# Minibinder swaps against a peptidase A2 domain-containing protein

The target was a peptidase A2 domain-containing protein from the Microgenomates group.

Target sequence: MKLPYYLAPGQPRSAGIPFVKVIYKNKTKKTTPVLTLVDSGAQVSYAPLDFALWLGIKVDHKHPLDLRGFNNVVTTCYPGLTTLEIDGRDIEIPVYYGGAANLQCILGQDPFFDLVKITFERYNNLFSIDWLIKSTKIN

Starting binder sequence: SISASDYQALLLLLNLQLALADRARNDGPDDDDVDFFKFLKRMLKRAAKTADVSPEIREMIREFFEEVDQ

Co-folded model of the target and the binder:
């Protein structure tokens, strides 16, 4: 899939952000599409803890991970298996849930970048996400 | 050059606008869509109370709630 870099109204072209729309799911509950940052600098995928609470996702408190946010604040996060719908395709991956201070949902390296080929064409204001055949869930 | 507080509030507004567009597209909202929309609205109200948002963002939040809460 090809996606434009997202520009909020009134923002310069240099402020474009590689957002993808993600529907977060657990069992019978699902969100509406949520702008989620594709971030090659993030080791894991992240969402606010309130998302896990709303979805009824059971987080694994036995495997904490400390994540440093943009304000240099360290937040302890916990993984929860979450179904993500991206471009009509479902994948099930661990998402790390933590804190109330960072509302930015993130798709990071492990394991999401193992499921896809991502091409950033910043000069063209486009990026692409191409699924690999080893993905275990297809809709 | 936007502040972190302004960015967080804008992100919530954009996700709320996506939720409205999704509802309007077809079939009407199901129970999860309505409940998630209310959840996002609570998050935005909480963000507005921190008082770090710029006047421009505060006005956008006020206009949003005037539109959806009538």
């Amino acid at each position: 899939m090809k996606l434009p870099y997202y520009l909020a109204p009134g923002q310069p072209r240099s402020a474009g952000i590689p957002f993808v729309k993600v529907i977060y799911k657990n069992k019978t509950k699902k969100t509406t599409p949520v702008l989620t940052l594709v971030d090659s600098g993030a080791q894991v995928s992240y969402a606010p803890l309130d998302f896990a609470l709303w979805l009824g996702i059971k987080v694994d408190h036995k495997h904490p991970l400390d994540l440093r946010g943009f304000n240099n604040v360290v937040t302890t996060c916990y993984p929860g298996l979450t179904t993500l719908e991206i471009d009509g395709r479902d994948i099930e991956i661990p998402v790390y849930y933590g804190g109330a201070a960072n509302l930015q949902c993130i798709l990071g390296q492990d394991p999401f970048f193992d499921l896809v080929k991502i091409t950033f064409e910043r000069y063209n204001n486009l990026f692409s996400i191409d699924w690999l055949i080893k993905s275990t869930k297809i809709n | 050059s936007i502040s972190a507080s302004d960015y967080q509030a804008l992100l919530l507004l954009l996700n709320l606008q996506l939720a409205l567009a999704d509802r309007a597209r077809n079939d009407g909202p199901d129970d999860d869509d309505v409940d998630f929309f209310k959840f996002l609205k609570r998050m935005l109200k909480r963000a507005a109370k921190t008082a770090d948002v710029s006047p421009e963002i505060r006005e956008m939040i006020r206009e949003f709630f005037e539109e959806v809460d009538q």

All structures and binding effects described here were computed, and none was measured.

## 1. L12E + F39T

In the starting binder, which was the first baseline, L12 on helix 1 rested against target L103, and F39 on helix 2 lay against target D50, F51 and W54. The mutant underperformed badly in silico, and no reliable complex was predicted. Both swaps put polar groups at hydrophobic contacts, so either could have been responsible.

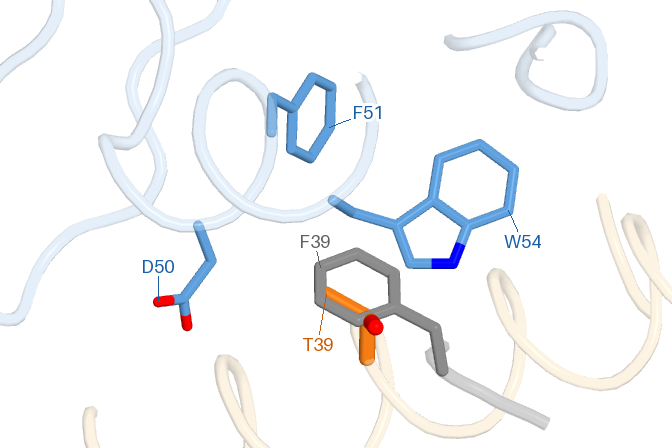
Close-up of binder F39T with target D50, F51 and W54, showing the old side chain in gray, the new one in orange and the target's residues in blue. Each close-up shows one of several predicted models, with close polar atoms joined by dashes; some don't hold up in repeat predictions, and the text doesn't count them.

## 2. N15V + D32E

Binder N15 touched target V34 and hydrogen-bonded to the backbone of L35, while binder D32 met target K29 and bonded to the backbone of K30. The predicted effect was strongly negative, with no dependable binding arrangement. Valine has no side-chain group for hydrogen bonding, and glutamate carries its charge farther out than aspartate, so either backbone bond may have suffered.

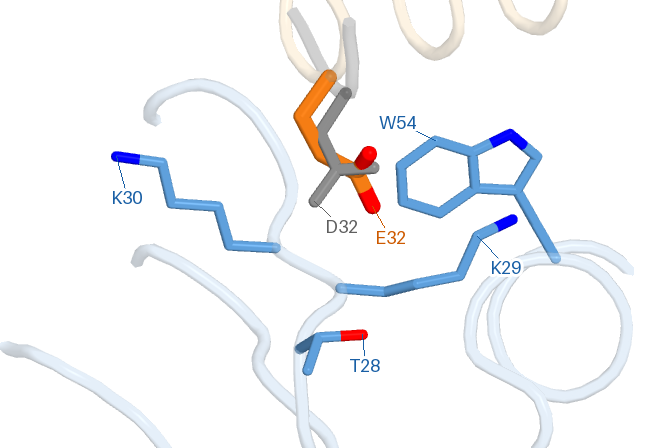
Binder D32E beside target T28, K29, K30 and W54.

## 3. L18I + A47Y

L18, on binder helix 1, contacted target K21 and L35; A47, on helix 2, had no consistent partner. This mutant outperformed the baseline in silico and replaced it. I18 added target P33 to the leucine's contacts, and Y47 reached target L103, which binder M43 no longer touched. Binder Q8 also gained a hydrogen bond to the backbone of target A101. Fuller hydrophobic coverage probably helped, though neither swap was tested alone.

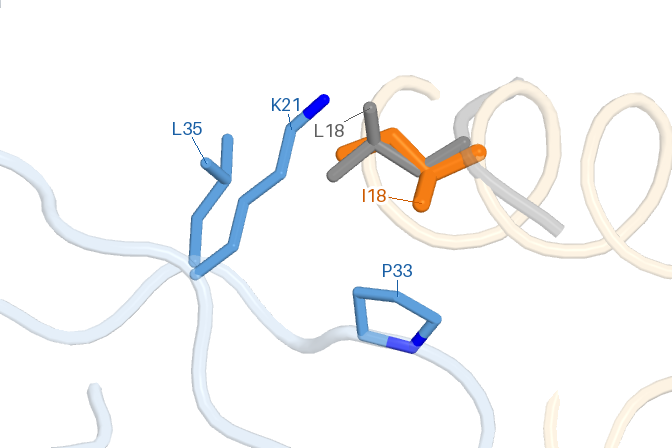
Binder L18I with target K21, P33 and L35.

## 4. Y7H + F39I

Binder Y7 lay against target I17, F70 and Q104 and hydrogen-bonded to Q104. Binder F39 covered target D50, F51 and W54. The predicted effect was neutral, and the baseline was kept. H7 retained F70 and the Q104 bond, while I39 touched only W54. Binder M43 picked up target P48 and D50, perhaps compensating for the smaller side chains.

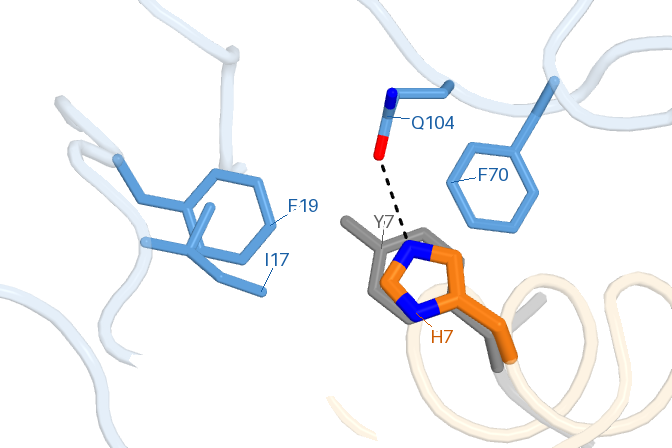
Binder Y7H among target I17, F19, F70 and Q104.

## 5. L14I + F36M

Binder L14 sat against target Y6 and L35, and the ring of binder F36 nestled among target T31, T32, V34, F51 and W54. In silico, the mutant fell far short of the baseline. I14 kept the leucine's partners, but M36 lost V34 and F51. That pointed to position 36, where a flexible chain probably filled the hydrophobic site less well than a flat ring.

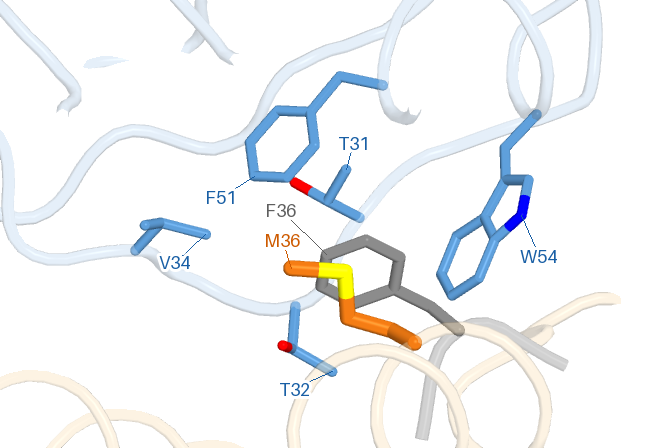
Binder F36M with target T31, T32, V34, F51 and W54.

## 6. L14F + F36Y

These swaps enlarged binder L14, next to target Y6 and L35, and added a hydroxyl to binder F36, next to target T31, T32, V34, F51 and W54. The predicted effect was severely negative, and the binder could not be placed with confidence. The site around F36 may have had no room for a polar tip, although the bulk at position 14 could also have contributed.

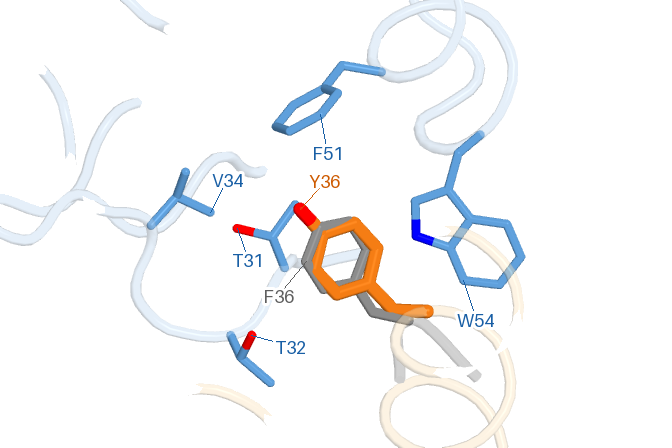
Binder F36Y shown with target T31, T32, V34, F51 and W54.

## 7. L14F + I18M

Both positions bordered target L35 from binder helix 1, with L14 also touching target Y6, and I18 target K21 and P33. The mutant underperformed in silico. F14 exchanged L35 for target A8, M18 exchanged P33 for target V34, and binder D22 also lost P33. The original shapes apparently suited this strand and loop better. Because L14F cost less here, F36Y probably contributed to the loss in mutant 6.

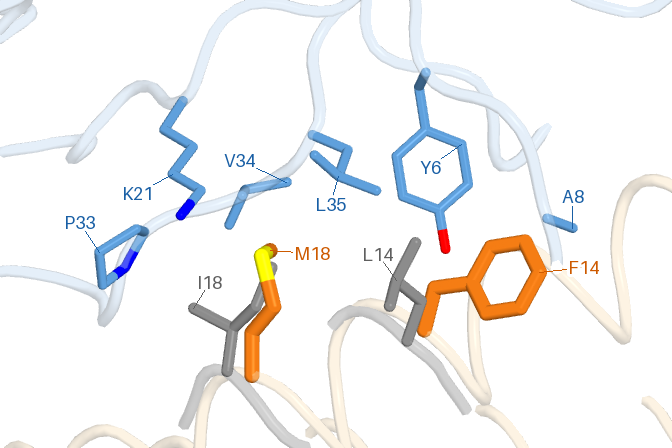
Binder I18M and L14F with target Y6, A8, K21, P33, V34 and L35.

## 8. N15P + F39I

Binder N15 contacted target V34 and bonded to the L35 backbone; binder F39 leaned on target D50, F51 and W54. A large negative effect was predicted. P15 kept V34 but lost the bond, I39 retained only W54, and binder Y7 and Q8 lost their bonds to target Q104 and A101, respectively. Since F39I had been tolerated in mutant 4, proline was the likelier cause: it lacks asparagine's hydrogen-bonding side chain and tends to distort a helix.

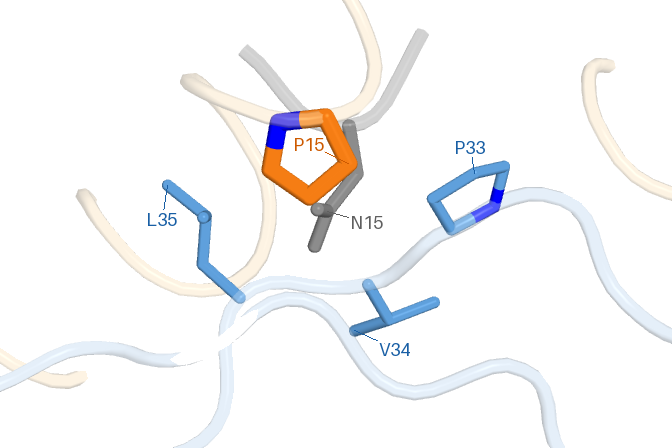
Binder N15P beside target P33, V34 and L35.

## 9. L11V + F36D

Binder L11 reached target F19, L35 and Q104, while binder F36 occupied the site formed by target T31, T32, V34, F51 and W54. The mutant underperformed by a wide margin in silico and yielded no trustworthy complex. Burying aspartate among hydrophobic residues was probably costly, and the shorter valine may have left a gap as well.

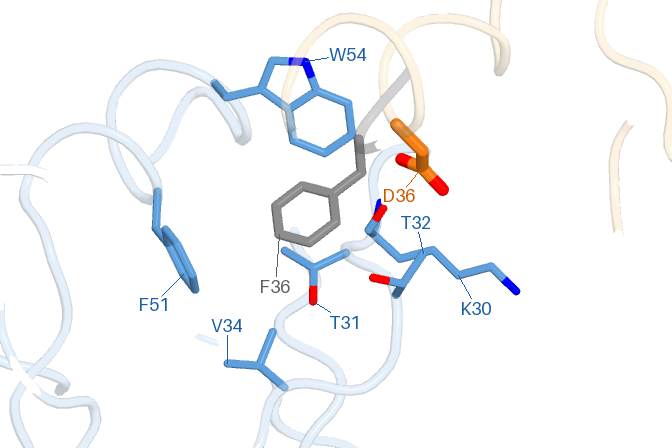
Binder F36D with target K30, T31, T32, V34, F51 and W54.

## 10. A19S + R46L

Binder A19 touched target T32, and binder R46 formed a salt bridge with target D50. The predicted effect was negligible, so the baseline stood. S19 added a hydrogen bond to T32, L46 found no lasting partner, and binder L11 lost target L35. The gain and losses may have cancelled, or each may have mattered little.

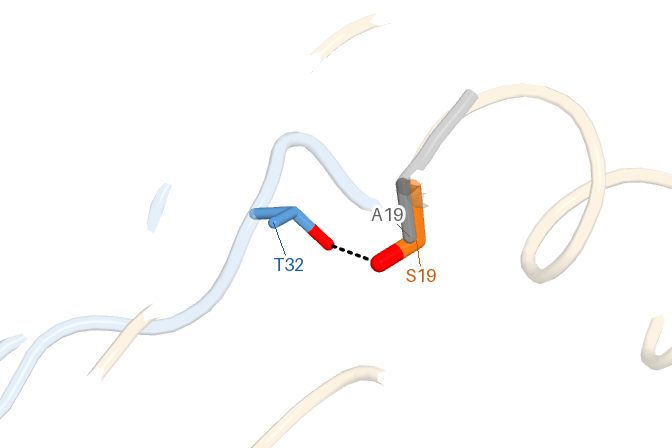
Binder A19S next to target T32.

## 11. A4R + D33A

A4, near the start of binder helix 1, touched target F70, while D33 on helix 2 made no persistent contact. The predicted effect was positive, and this mutant became the baseline. R4 hydrogen-bonded to the backbone of target A101, and A33 just grazed target T32. Binder D32 regained target K29, although binder Y7 lost F70. Arginine's long reach to the target loop may have helped, as may replacing an unengaged aspartate with helix-favoring alanine; their shares could not be separated.

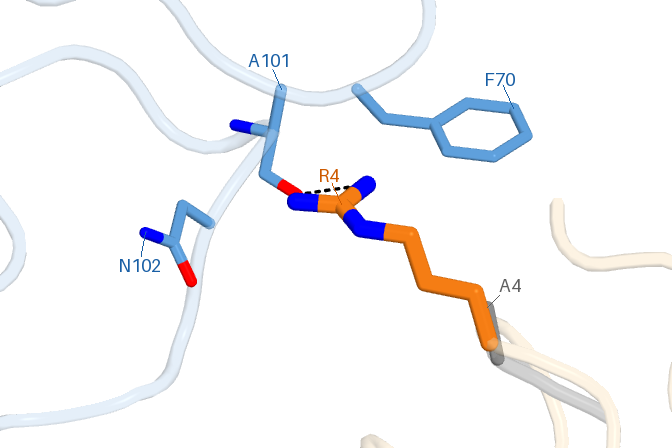
Binder A4R with target F70, A101 and N102.

## 12. Q8F + D35E

Binder Q8 lay against target L103 and hydrogen-bonded to the backbones of A101 and L103. Binder D35 touched and hydrogen-bonded to target W54. In silico the mutant matched the baseline, which was retained. F8 gave up the bonds but rested on target N102 and L103, and E35 only brushed W54. The ring's packing may have made up for the lost polar contacts.

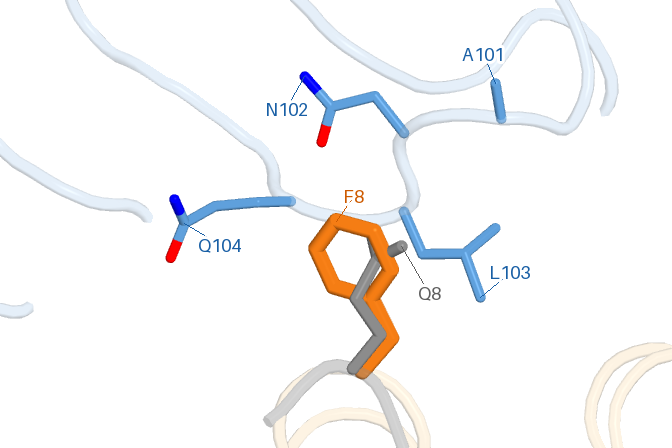
Binder Q8F beside target A101, N102, L103 and Q104.

## 13. F36L + M43D

Both binder residues contacted target F51 from helix 2, and F36 also met target T31, T32, V34 and W54. The mutant heavily underperformed in silico. The binder shifted, leaving L36 with only T31 and W54 and D43 scarcely reaching target A101. Binder R4 and Y7 lost their bonds to target A101 and Q104. Uncovering F51 and introducing an acid near target D50 were both plausible causes.

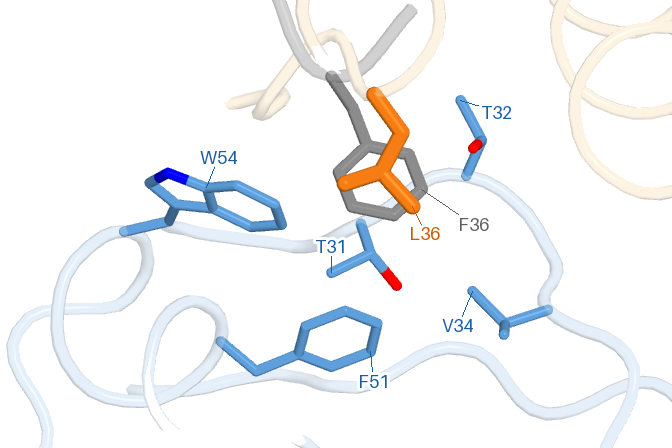
Binder F36L with target T31, T32, V34, F51 and W54.

## 14. Q8F + L14M

Binder Q8 bonded to the target backbone at A101 and L103, and binder L14 contacted target Y6 and L35. No appreciable effect was predicted, and neither swap was carried forward. F8 lay on L103, while M14 kept L35 and traded Y6 for target A8. Unlike the phenylalanine in mutant 7, flexible methionine stayed against L35, which may explain why it was tolerated.

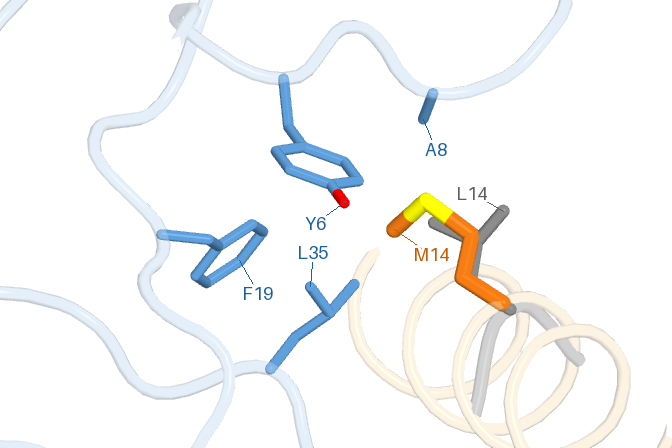
Binder L14M among target Y6, A8, F19 and L35.

## 15. Q8L + D35W

The swaps replaced two polar binder residues, Q8, bonded to the backbones of target A101 and L103, and D35, bonded to target W54. The predicted effect was negative. L8 and W35 touched L103 and W54, respectively, without hydrogen bonds, and binder R4 lost its bond to A101. Mutant 12 had tolerated losing the bonds at positions 8 and 35, so tryptophan's bulk, leucine's smaller surface relative to phenylalanine or the lost R4 bond seemed likelier explanations.

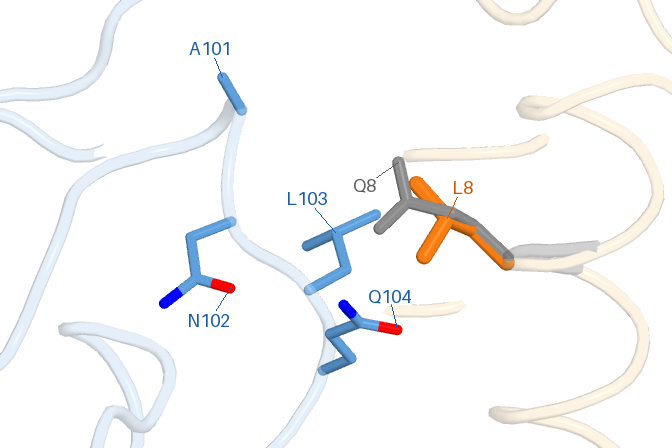
Binder Q8L with target A101, N102, L103 and Q104.

## 16. I18T + D35Y

Binder I18 spanned target K21, P33 and L35, and binder D35 was bonded to target W54. In silico, this mutant underperformed the baseline. T18 kept K21 and P33, but both it and binder L11 lost L35, while Y35 made only glancing contact with W54. The smaller, polar threonine probably left L35 poorly covered, and the tyrosine appeared to offer little in return.

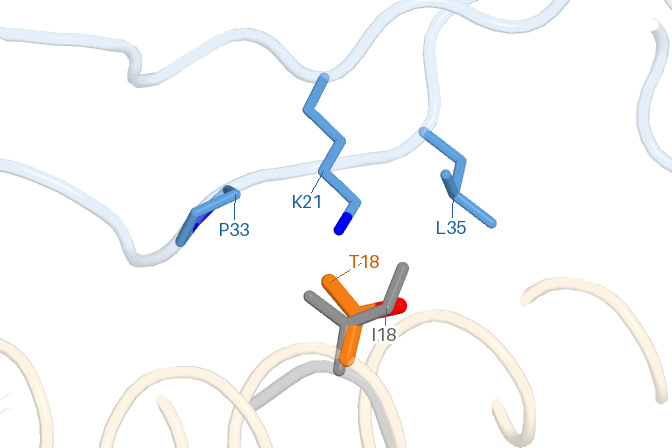
Binder I18T beside target K21, P33 and L35.

## 17. Q8F + M43K

Binder Q8 hydrogen-bonded to the target backbone at A101 and L103, and binder M43 rested on target F51. The predicted effect was about nil, leaving the baseline unchanged. F8 contacted target N102 and L103, while K43 left F51 for a salt bridge with target D50. Lysine suited that acidic neighbor, probably better than the aspartate of mutant 13, but may merely have traded one useful contact for another.

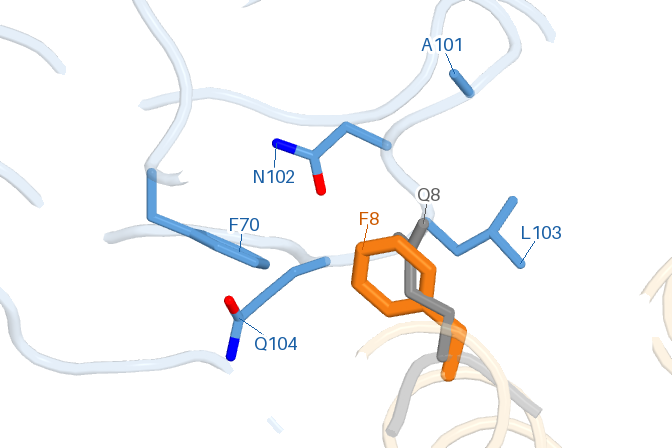
Binder Q8F with target F70, A101, N102, L103 and Q104.

## 18. L11T + F36V

Binder L11 met target F19, L35 and Q104, and binder F36 lay among target T31, T32, V34, F51 and W54. The predicted effect was sharply negative. The binder moved, and T11 retained only F19. V36 still reached most of the ring's partners and formed a backbone hydrogen bond to T32, but binder R4 and Y7 lost their bonds to target A101 and Q104. Shrinking these side chains probably forced a poorer fit overall.

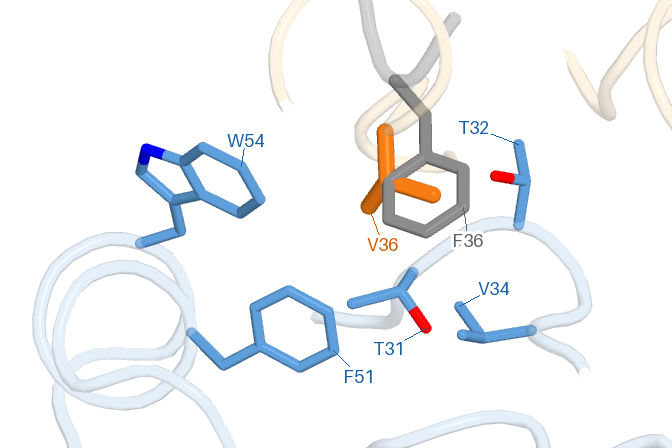
Binder F36V with target T31, T32, V34, F51 and W54, with the old binder overlaid on the new pose.

## The resulting design and the target's preferences

The best design was mutant 11, carrying A4R + L18I + D33A + A47Y. It outperformed the starting binder in silico, and its interface was predicted with confidence.

Final binder sequence: SISRSDYQALLLLLNLQIALADRARNDGPDDDAVDFFKFLKRMLKRYAKTADVSPEIREMIREFFEEVDQ

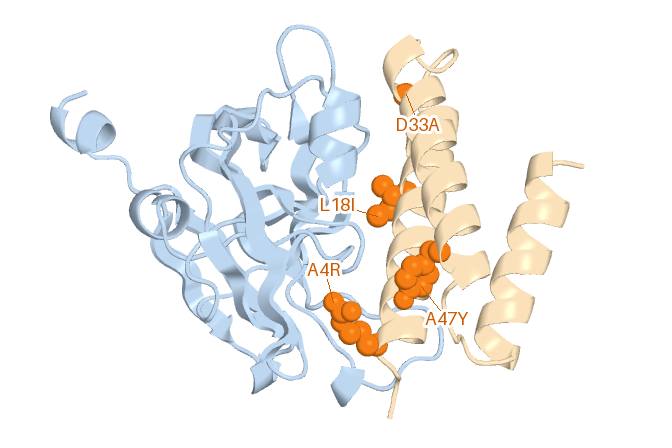
The whole final complex, with the target in pale blue, the binder in pale orange and side chains that differ from the start as orange spheres.

The predictions favored phenylalanine at binder position 36, against target V34, F51 and W54. Every mutant that replaced it fared much worse, though each carried a second swap. On helix 1, they favored hydrophobic cover for target L35 from binder L11, L14 (or methionine) and I18, together with N15 bonded to the L35 backbone.

At the target loop from A101 to Q104, the favored binder offered hydrogen bonds from R4, Y7 and Q8 and hydrophobic contact from L12 and Y47. At the target's K29 and K30 it kept D32, and beside the latter stretch's T32 it carried A33. Binder H7, F8, S19, E35, I39, K43 and L46 all appeared in neutral mutants, suggesting some latitude at those positions.

Within the limits of paired swaps, the predictions argued against shrinking binder L11, removing the N15 amide, placing threonine at 18, putting large aromatics at 14 or 35, and introducing acids at the hydrophobic contacts of positions 12, 36 and 43.